The target is a chalcone isomerase domain-containing protein from Pseudomonadota.

Target sequence: MLRICVFTLIFLSSSSAVKKSFGDENLVYGDTRSNVCEECKFLNGRGFLRFFGFKIYEAKLLSEYKSGEIFNSKFFLRIKYFRDFKGKDIAKVSLKEMHRLNLIAKDKESVWLAWMEDNFPDIKKNDVLTGFYKPEEGITLHHNETVVTTFNDKDFARAFFLIWLHENTSEPKLRQELLEFRENS

Starting binder sequence: QEEESDEEEKELVKIVLKAYKKSGGKMSEEEIFKLVKKLLKKRGINDPDEAIQIAIRVFIKIMLQQ

Structure prediction before any mutation:
């Protein structure tokens, strides 16, 4: 049975039991933080999307507050890709996942798709795409630490990050990894 | 060089999509990946990065057609 979301393709290979090393938690946050969100000091988690054991991307979630409803705080999701993707494919798959999760506001589907197709860059191996969420405002998209665009549609911004953070996400293991260190409130 | 690779890749994607459709959408992700590897091997290519790239393109097309 095929999964719906390619950016977050999971093959749950089993039991990997693994082993998130605590050493990874000592990674420096400052460089990414200073370019996107200085106040986003708290690492909520770090995970990988894998396909047949191969890394597709690494994702890190950093936020202003370590607890509470995450959408009440500034945060960013930093994705380092290990494979090439077309920006228009990213846009279409993102919309399809938003649709599956029932996140698309009435009459917004074509507007949201057009914006993503016009603004999502083509991704080369080792590129970093970072989404910066501002509560009640919108999303700013960075490509390799350069601002690409800002979209001041708060409903879109929430829907987009719910692709990873929704309780019914297609990638429940990745969601768990992205929230591993976030404190319950 | 890249253009020749793109044409070969497109042909392989088409072959795998045809097999998926003939299965009635019943091929698992593992079966699709195994088929991609088999087709590449028949063409003298044993590069796992290329196999993954082709499989990803197949999955994207399946997802967007449904």
């Amino acid at each position: 049975m095929l999964r719906i979301c390619v950016f977050t393709l999971i093959f749950l290979s089993s039991s990997s039991a693994v082993k998130k090393s605590f050493g990874d938690e000592n990674l420096v946050y400052g460089d990414t933080r200073s370019n996107v969100c200085e106040e986003c000091k708290f690492l909520n988690g770090r995970g990988f999307l894998r396909f047949f054991g191969f890394k597709i991307y690494e994702a890190k979630l950093l936020s202003e507050y370590k607890s509470g409803e995450i959408f009440n705080s500034k945060f960013f999701l930093r994705i380092k890709y290990f494979r090439d993707f077309k920006g228009k494919d990213i846009a279409k798959v993102s919309l399809k996942e938003m649709h599956r999760l029932n996140l698309i506001a009435k009459d917004k589907e074509s507007v949201w798709l057009a914006w993503m197709e016009d603004n999502f860059p083509d991704i080369k191996k080792n590129d970093v795409l970072t989404g910066f969420y501002k509560p009640e405002e919108g999303i700013t998209l960075h490509h390799n630490e350069t601002v690409v665009t800002t979209f001041n549609d708060k409903d879109f911004a929430r829907a987009f990050f719910l692709i990873w953070l929704h309780e019914n996400t297609s990638e429940p293991k990745l969601r768990q990894e992205l929230l591993e260190f976030r404190e319950n409130s | 060089q890249e253009e020749e690779s793109d044409e070969e890749e497109k042909e392989l994607v088409k072959i795998v999509l045809k097999a998926y459709k003939k299965s009635g959408g019943k091929m698992s992700e593992e079966e699709i990946f195994k088929l991609v590897k088999k087709l590449l091997k028949k063409r003298g290519i044993n590069d796992p990065d290329e196999a993954i790239q082709i499989a990803i393109r197949v999955f994207i097309k399946i997802m967007l057609q449904q």

All structures and outcomes here are computed rather than measured, so experiments might show different effects on binding.

The first mutant is F33L+D49F. The binder's Phe33, in helix 2, rests against target Phe52, while its Asp49, in helix 3, forms a salt bridge with target Arg83. Computed binding drops sharply, and the binder has no reliable placement. Phenylalanine cannot pair with arginine's charge as aspartate does, a plausible cost, though the effects of the two replacements cannot be separated.

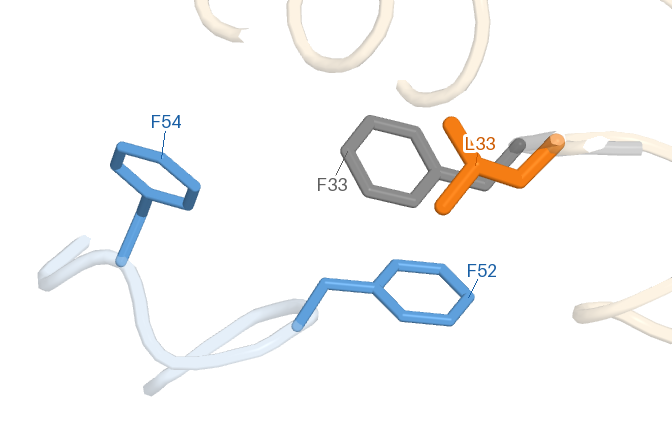
F33L near target Phe52 and Phe54, with the old side chain in gray, the new one in orange and target residues in blue. Here and below, any dashes link polar atoms that lie close in one sampled model; the text counts only contacts that most of the models share.

D49E lengthens the acidic side chain that pairs with target Arg83. The mutant ranks level with the parent sequence. Glu49 keeps the salt bridge and reaches target Phe54, while binder Ile52 and Ile60 lose touch with target Arg83 and Val6, respectively. The charge may matter more here than the length.

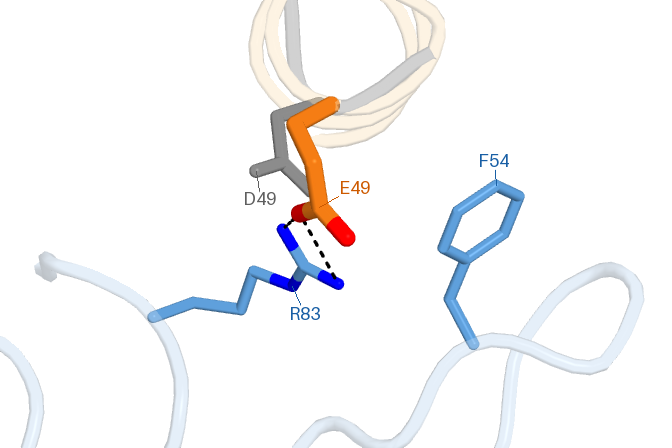
D49E with target Phe54 and Arg83.

F33L+I52W alters the binder's contact with target Phe52 and also its Ile52, in helix 3, which lies against target Phe51, Phe54 and Arg83. This pair ranks far worse. No dependable complex emerges; tryptophan may be too large for the space, but either replacement could contribute.

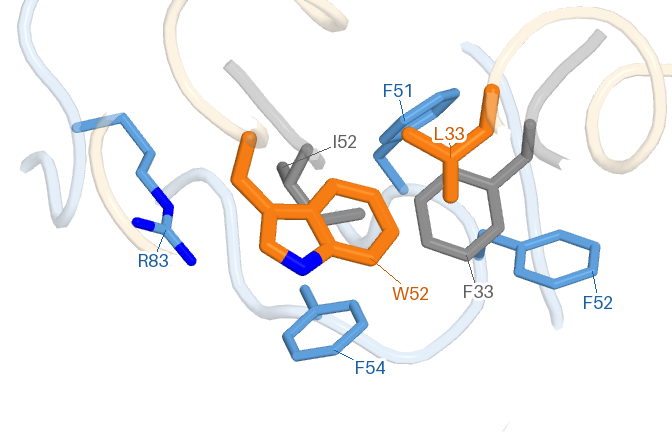
I52W and F33L with target Phe51, Phe52, Phe54 and Arg83.

A55R replaces a helix 3 alanine that only grazes target Phe51. Computed binding falls steeply, leaving the binding mode uncertain. A long, charged side chain probably fits poorly where a methyl group sits beside an aromatic ring.

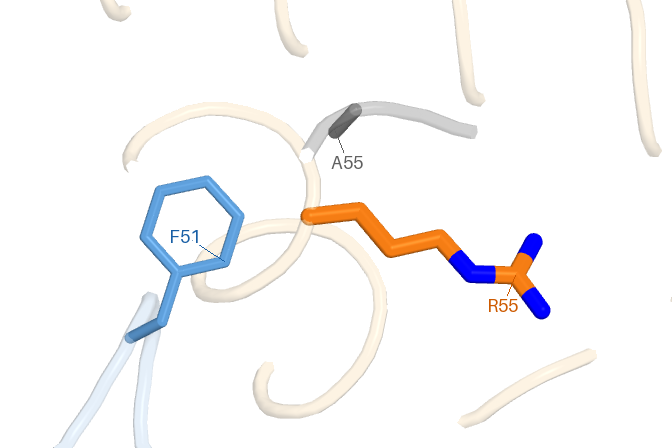
A55R, overlaid on the pose of the parent sequence, beside target Phe51.

In E29L+L64A, the outgoing helix 2 glutamate touches target Leu2, Phe11 and Phe52, and the helix 3 leucine touches target Lys92 and Val93. The mutant ranks worse. Leu29 retains only Phe52, and Ala64 just brushes target Lys96. Binder Phe59, Ile60 and Met63 also shed contacts. Reduced nonpolar packing is a likely cause, though neither site can be singled out.

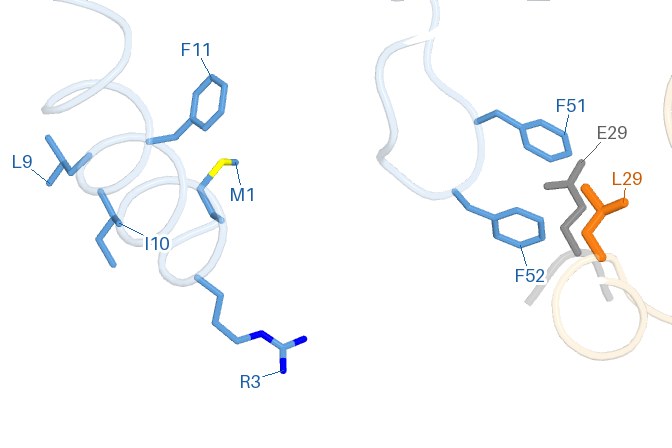
E29L with surrounding target residues, including Arg3, Phe11 and Phe52.

E29D+F33L shortens two helix 2 side chains that both meet target Phe52, with Glu29 also reaching target Leu2 and Phe11. Computed binding hardly moves. Both new residues still touch Phe52, although Asp29 gives up the other partners and some packing is lost elsewhere. Leucine is thus tolerable at 33 in this setting, casting suspicion on D49F and I52W in the earlier pairs.

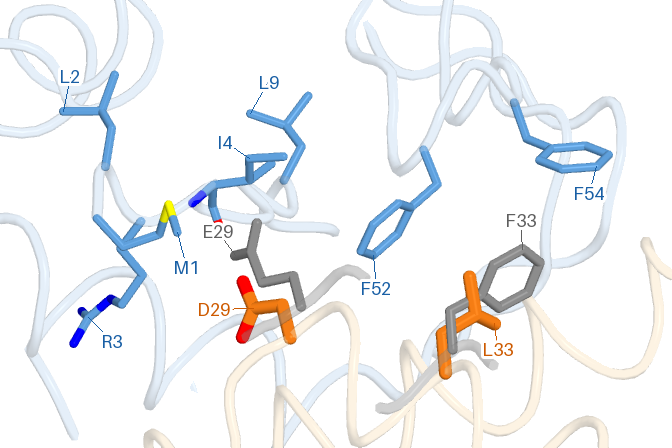
E29D and F33L near target Leu2, Phe52 and Phe54.

E29W+M63W puts tryptophan in place of both Glu29, with its contacts to target Leu2, Phe11 and Phe52, and Met63 in helix 3. That methionine lies against target Ile4, Val6, Val93 and Lys96 and makes a backbone hydrogen bond with Lys96. The ranking is essentially unchanged. Trp29 meets target Phe51 and Phe52, Trp63 keeps its packing with Val93 and Lys96, and binder Asp6 gains a salt bridge to target Lys86. Binder Phe33, Ile52 and Phe59 lose aromatic contacts, so gains and losses may cancel.

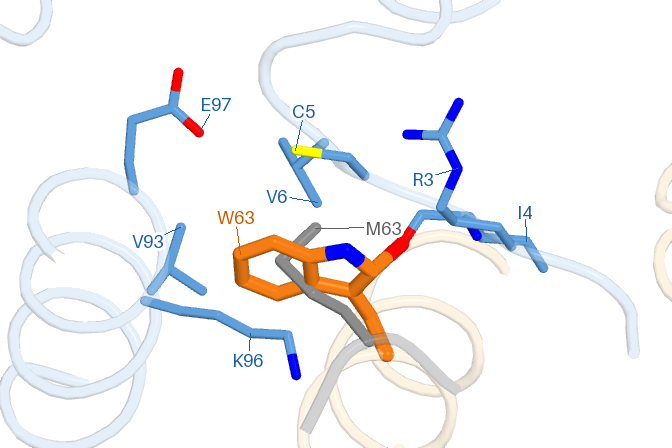
M63W with target residues including Ile4, Val6, Val93 and Lys96.

I52W now comes alone, replacing the isoleucine set among target Phe51, Phe54 and Arg83. Computed binding goes down, and the complex cannot be modelled with confidence. Tryptophan is therefore unfavorable by itself, perhaps through crowding, though the setback is smaller than with F33L alongside it.

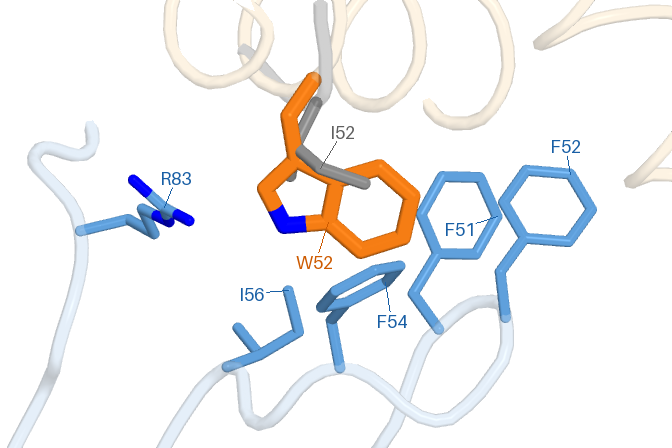
I52W among target Phe51, Phe52, Phe54, Ile56 and Arg83.

I52D puts an acid at the same site, where isoleucine meets target Phe51, Phe54 and Arg83. It ranks below the parent sequence. Asp52 forms a salt bridge with Arg83 and still touches Phe54, but both it and binder Ile56 lose Phe51. The new charge pair apparently does not repay the lost nonpolar packing.

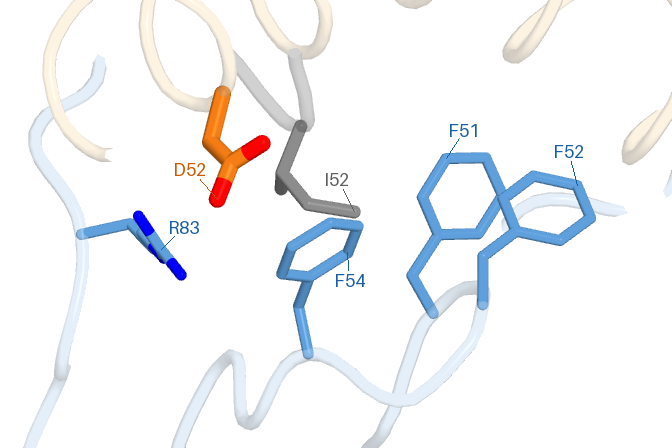
I52D with target Phe51, Phe52, Phe54 and Arg83.

F33W+I52V enlarges the ring facing target Phe52 and trims the side chain facing target Phe51, Phe54 and Arg83. Computed binding holds steady. Trp33 spans Phe52 and Phe54, while Val52 keeps Phe54 and Arg83 but misses Phe51. Valine may be tolerated because it stays compact and nonpolar, or the larger ring may compensate.

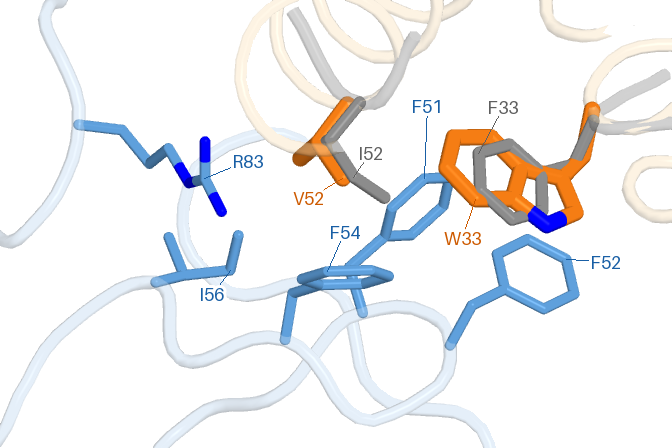
I52V and F33W near target Phe51, Phe52, Phe54 and Arg83.

Y20I+I56R replaces a helix 1 tyrosine that touches target Leu2 and a helix 3 isoleucine that contacts target Phe51 and Phe85. The result ranks much worse, with no trustworthy pose. Placing a charge against those rings could be costly, but losing the tyrosine may matter too.

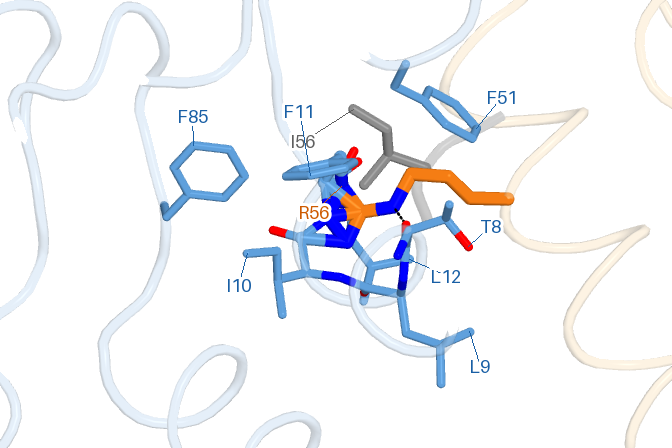
I56R with target residues including Phe51 and Phe85.

L64Y swaps the leucine lying on target Lys92 and Val93 for a polar aromatic residue. Computed binding declines. Tyr64 hydrogen-bonds to target Asp89 and keeps Lys92 but loses Val93, and binder Glu29 and Ile60 lose packing. The Ala64 mutant also lacked Val93, suggesting that leucine's fit there is worth more than a new hydrogen bond.

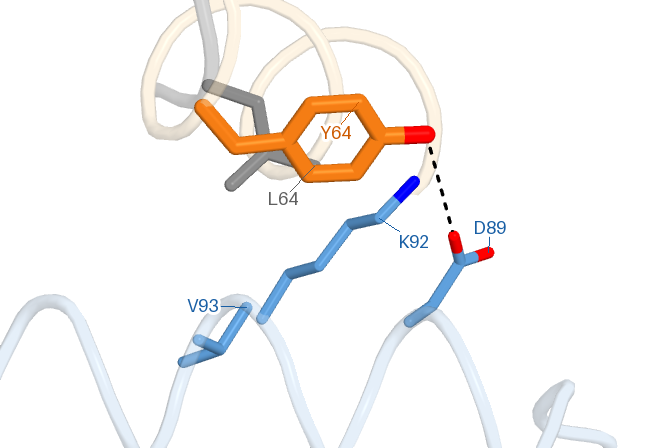
L64Y with target Asp89, Lys92 and Val93.

R57N changes a helix 3 arginine with no persistent target partner. The mutant ranks better and becomes the parent sequence. Asn57 only skims target Asp84, but binder Phe33 gains target Phe51 and binder Lys61 forms a salt bridge with target Asp89, while some other packing lapses. The benefit may be indirect, perhaps from removing a positive charge near the target's basic Arg83 and Lys86.

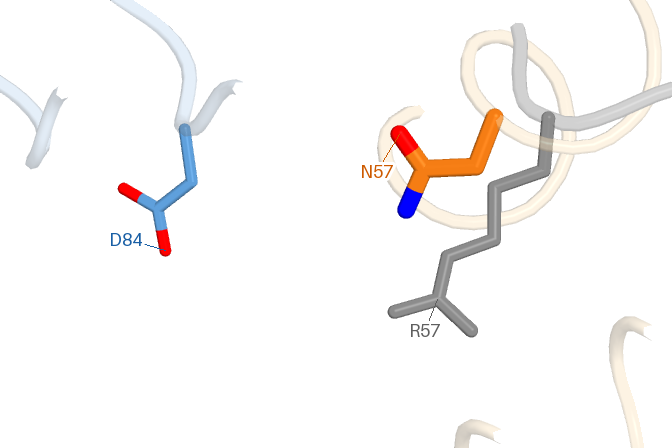
R57N beside target Asp84.

I32A shrinks a helix 2 residue that leans on target Leu2. Computed binding goes up, and the replacement is carried forward. Ala32 has no lasting target contact, but binder Tyr20 now rests on target Met1 and hydrogen-bonds to the backbone of Met1 and Leu2. The smaller side chain may make room for the target's N-terminus. The gain comes even though the Lys61 salt bridge disappears and binder Ile52 loses target Phe51.

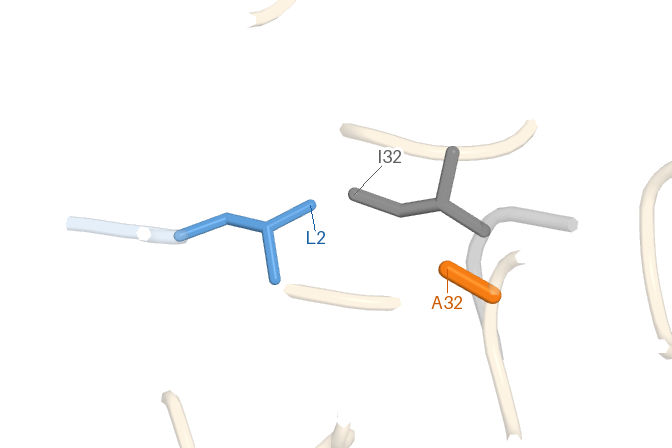
I32A beside target Leu2.

K10D reverses the charge of a helix 1 residue that makes no regular contact with the target. The ranking stays about where it was, and Lys10 is retained. Asp10 finds no partner either, as expected for a position away from the interface.

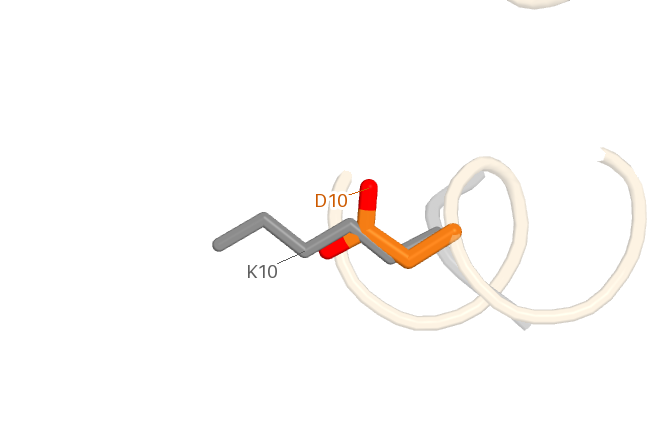
K10D, with no target residue close enough to be drawn.

S5R+E29P replaces a helix 1 serine without a stable target contact and Glu29, which in the current parent sequence touches target Arg3, Ile4 and Phe52. This mutant ranks higher, so both replacements are kept. Pro29 sits against target Ile4 and Cys5, binder Glu30 picks up target Phe52, and Arg5 has no consistent partner. Proline often suits the start of a helix and offers a small nonpolar surface, but a contribution from Arg5 cannot be excluded.

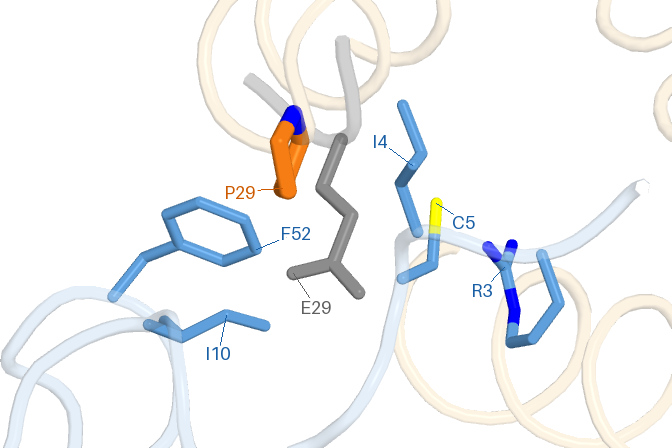
E29P with target Arg3, Ile4, Cys5, Ile10 and Phe52.

M27A+Q53N shortens a loop methionine with no sustained target contact and a helix 3 glutamine that rests on target Asp84 and hydrogen-bonds to its backbone. Computed binding goes down. Asn53 bonds to target Arg83 instead, Ala27 lightly touches target Leu2, and binder Ile52 trades Arg83 for target Phe51. Asparagine may be too short to reach the Asp84 backbone, though removing the methionine could also be responsible.

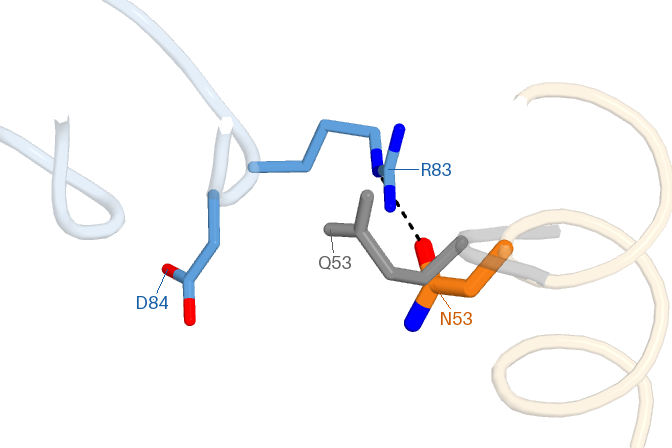
Q53N with target Arg83 and Asp84.

The best design overall carries S5R+E29P+I32A+R57N. It ranks far better than the starting binder, and its interface is predicted with confidence.

Final binder sequence: QEEERDEEEKELVKIVLKAYKKSGGKMSPEEAFKLVKKLLKKRGINDPDEAIQIAINVFIKIMLQQ

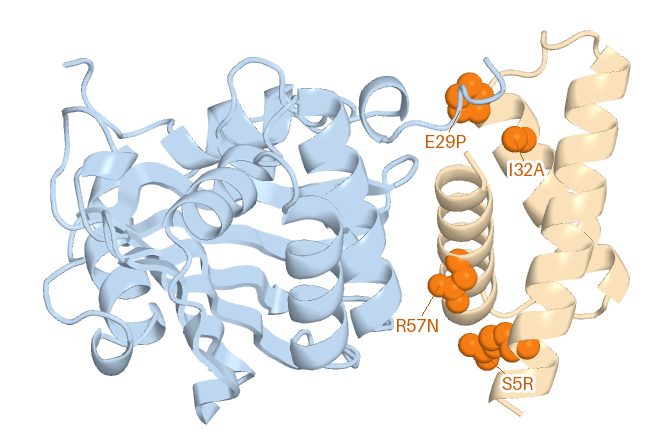
The final complex, with the target in pale blue, the binder in pale orange and side chains that differ from the start as orange spheres.

The predictions favor a binder that covers the target's Phe51, Phe52, Phe54 and Phe85 with well-fitted nonpolar side chains. On the binder, that means a sizeable hydrophobic residue at 33, a compact one at 52, and Ala55, Ile56, Phe59 and Ile60. Binder Met63 and Leu64 extend this surface to target Val93 and its neighboring lysines. At the polar edge, the models favor an acid at 49 for target Arg83 and keeping Gln53 for the backbone of target Asp84. Near the target's N-terminus, they favor binder Tyr20 with a small residue at 32, and Pro29, which was tested only alongside Arg5. Asparagine is preferred over arginine at 57.

The computed results argue against tryptophan or aspartate at 52, arginine at 55 and tyrosine at 64. Less certainly, since they came in pairs, they also discourage Phe49, Asn53, Arg56 and Ala64. A new salt bridge or hydrogen bond is not predicted to help when it displaces good packing, whereas trimming a side chain beside the main patch can.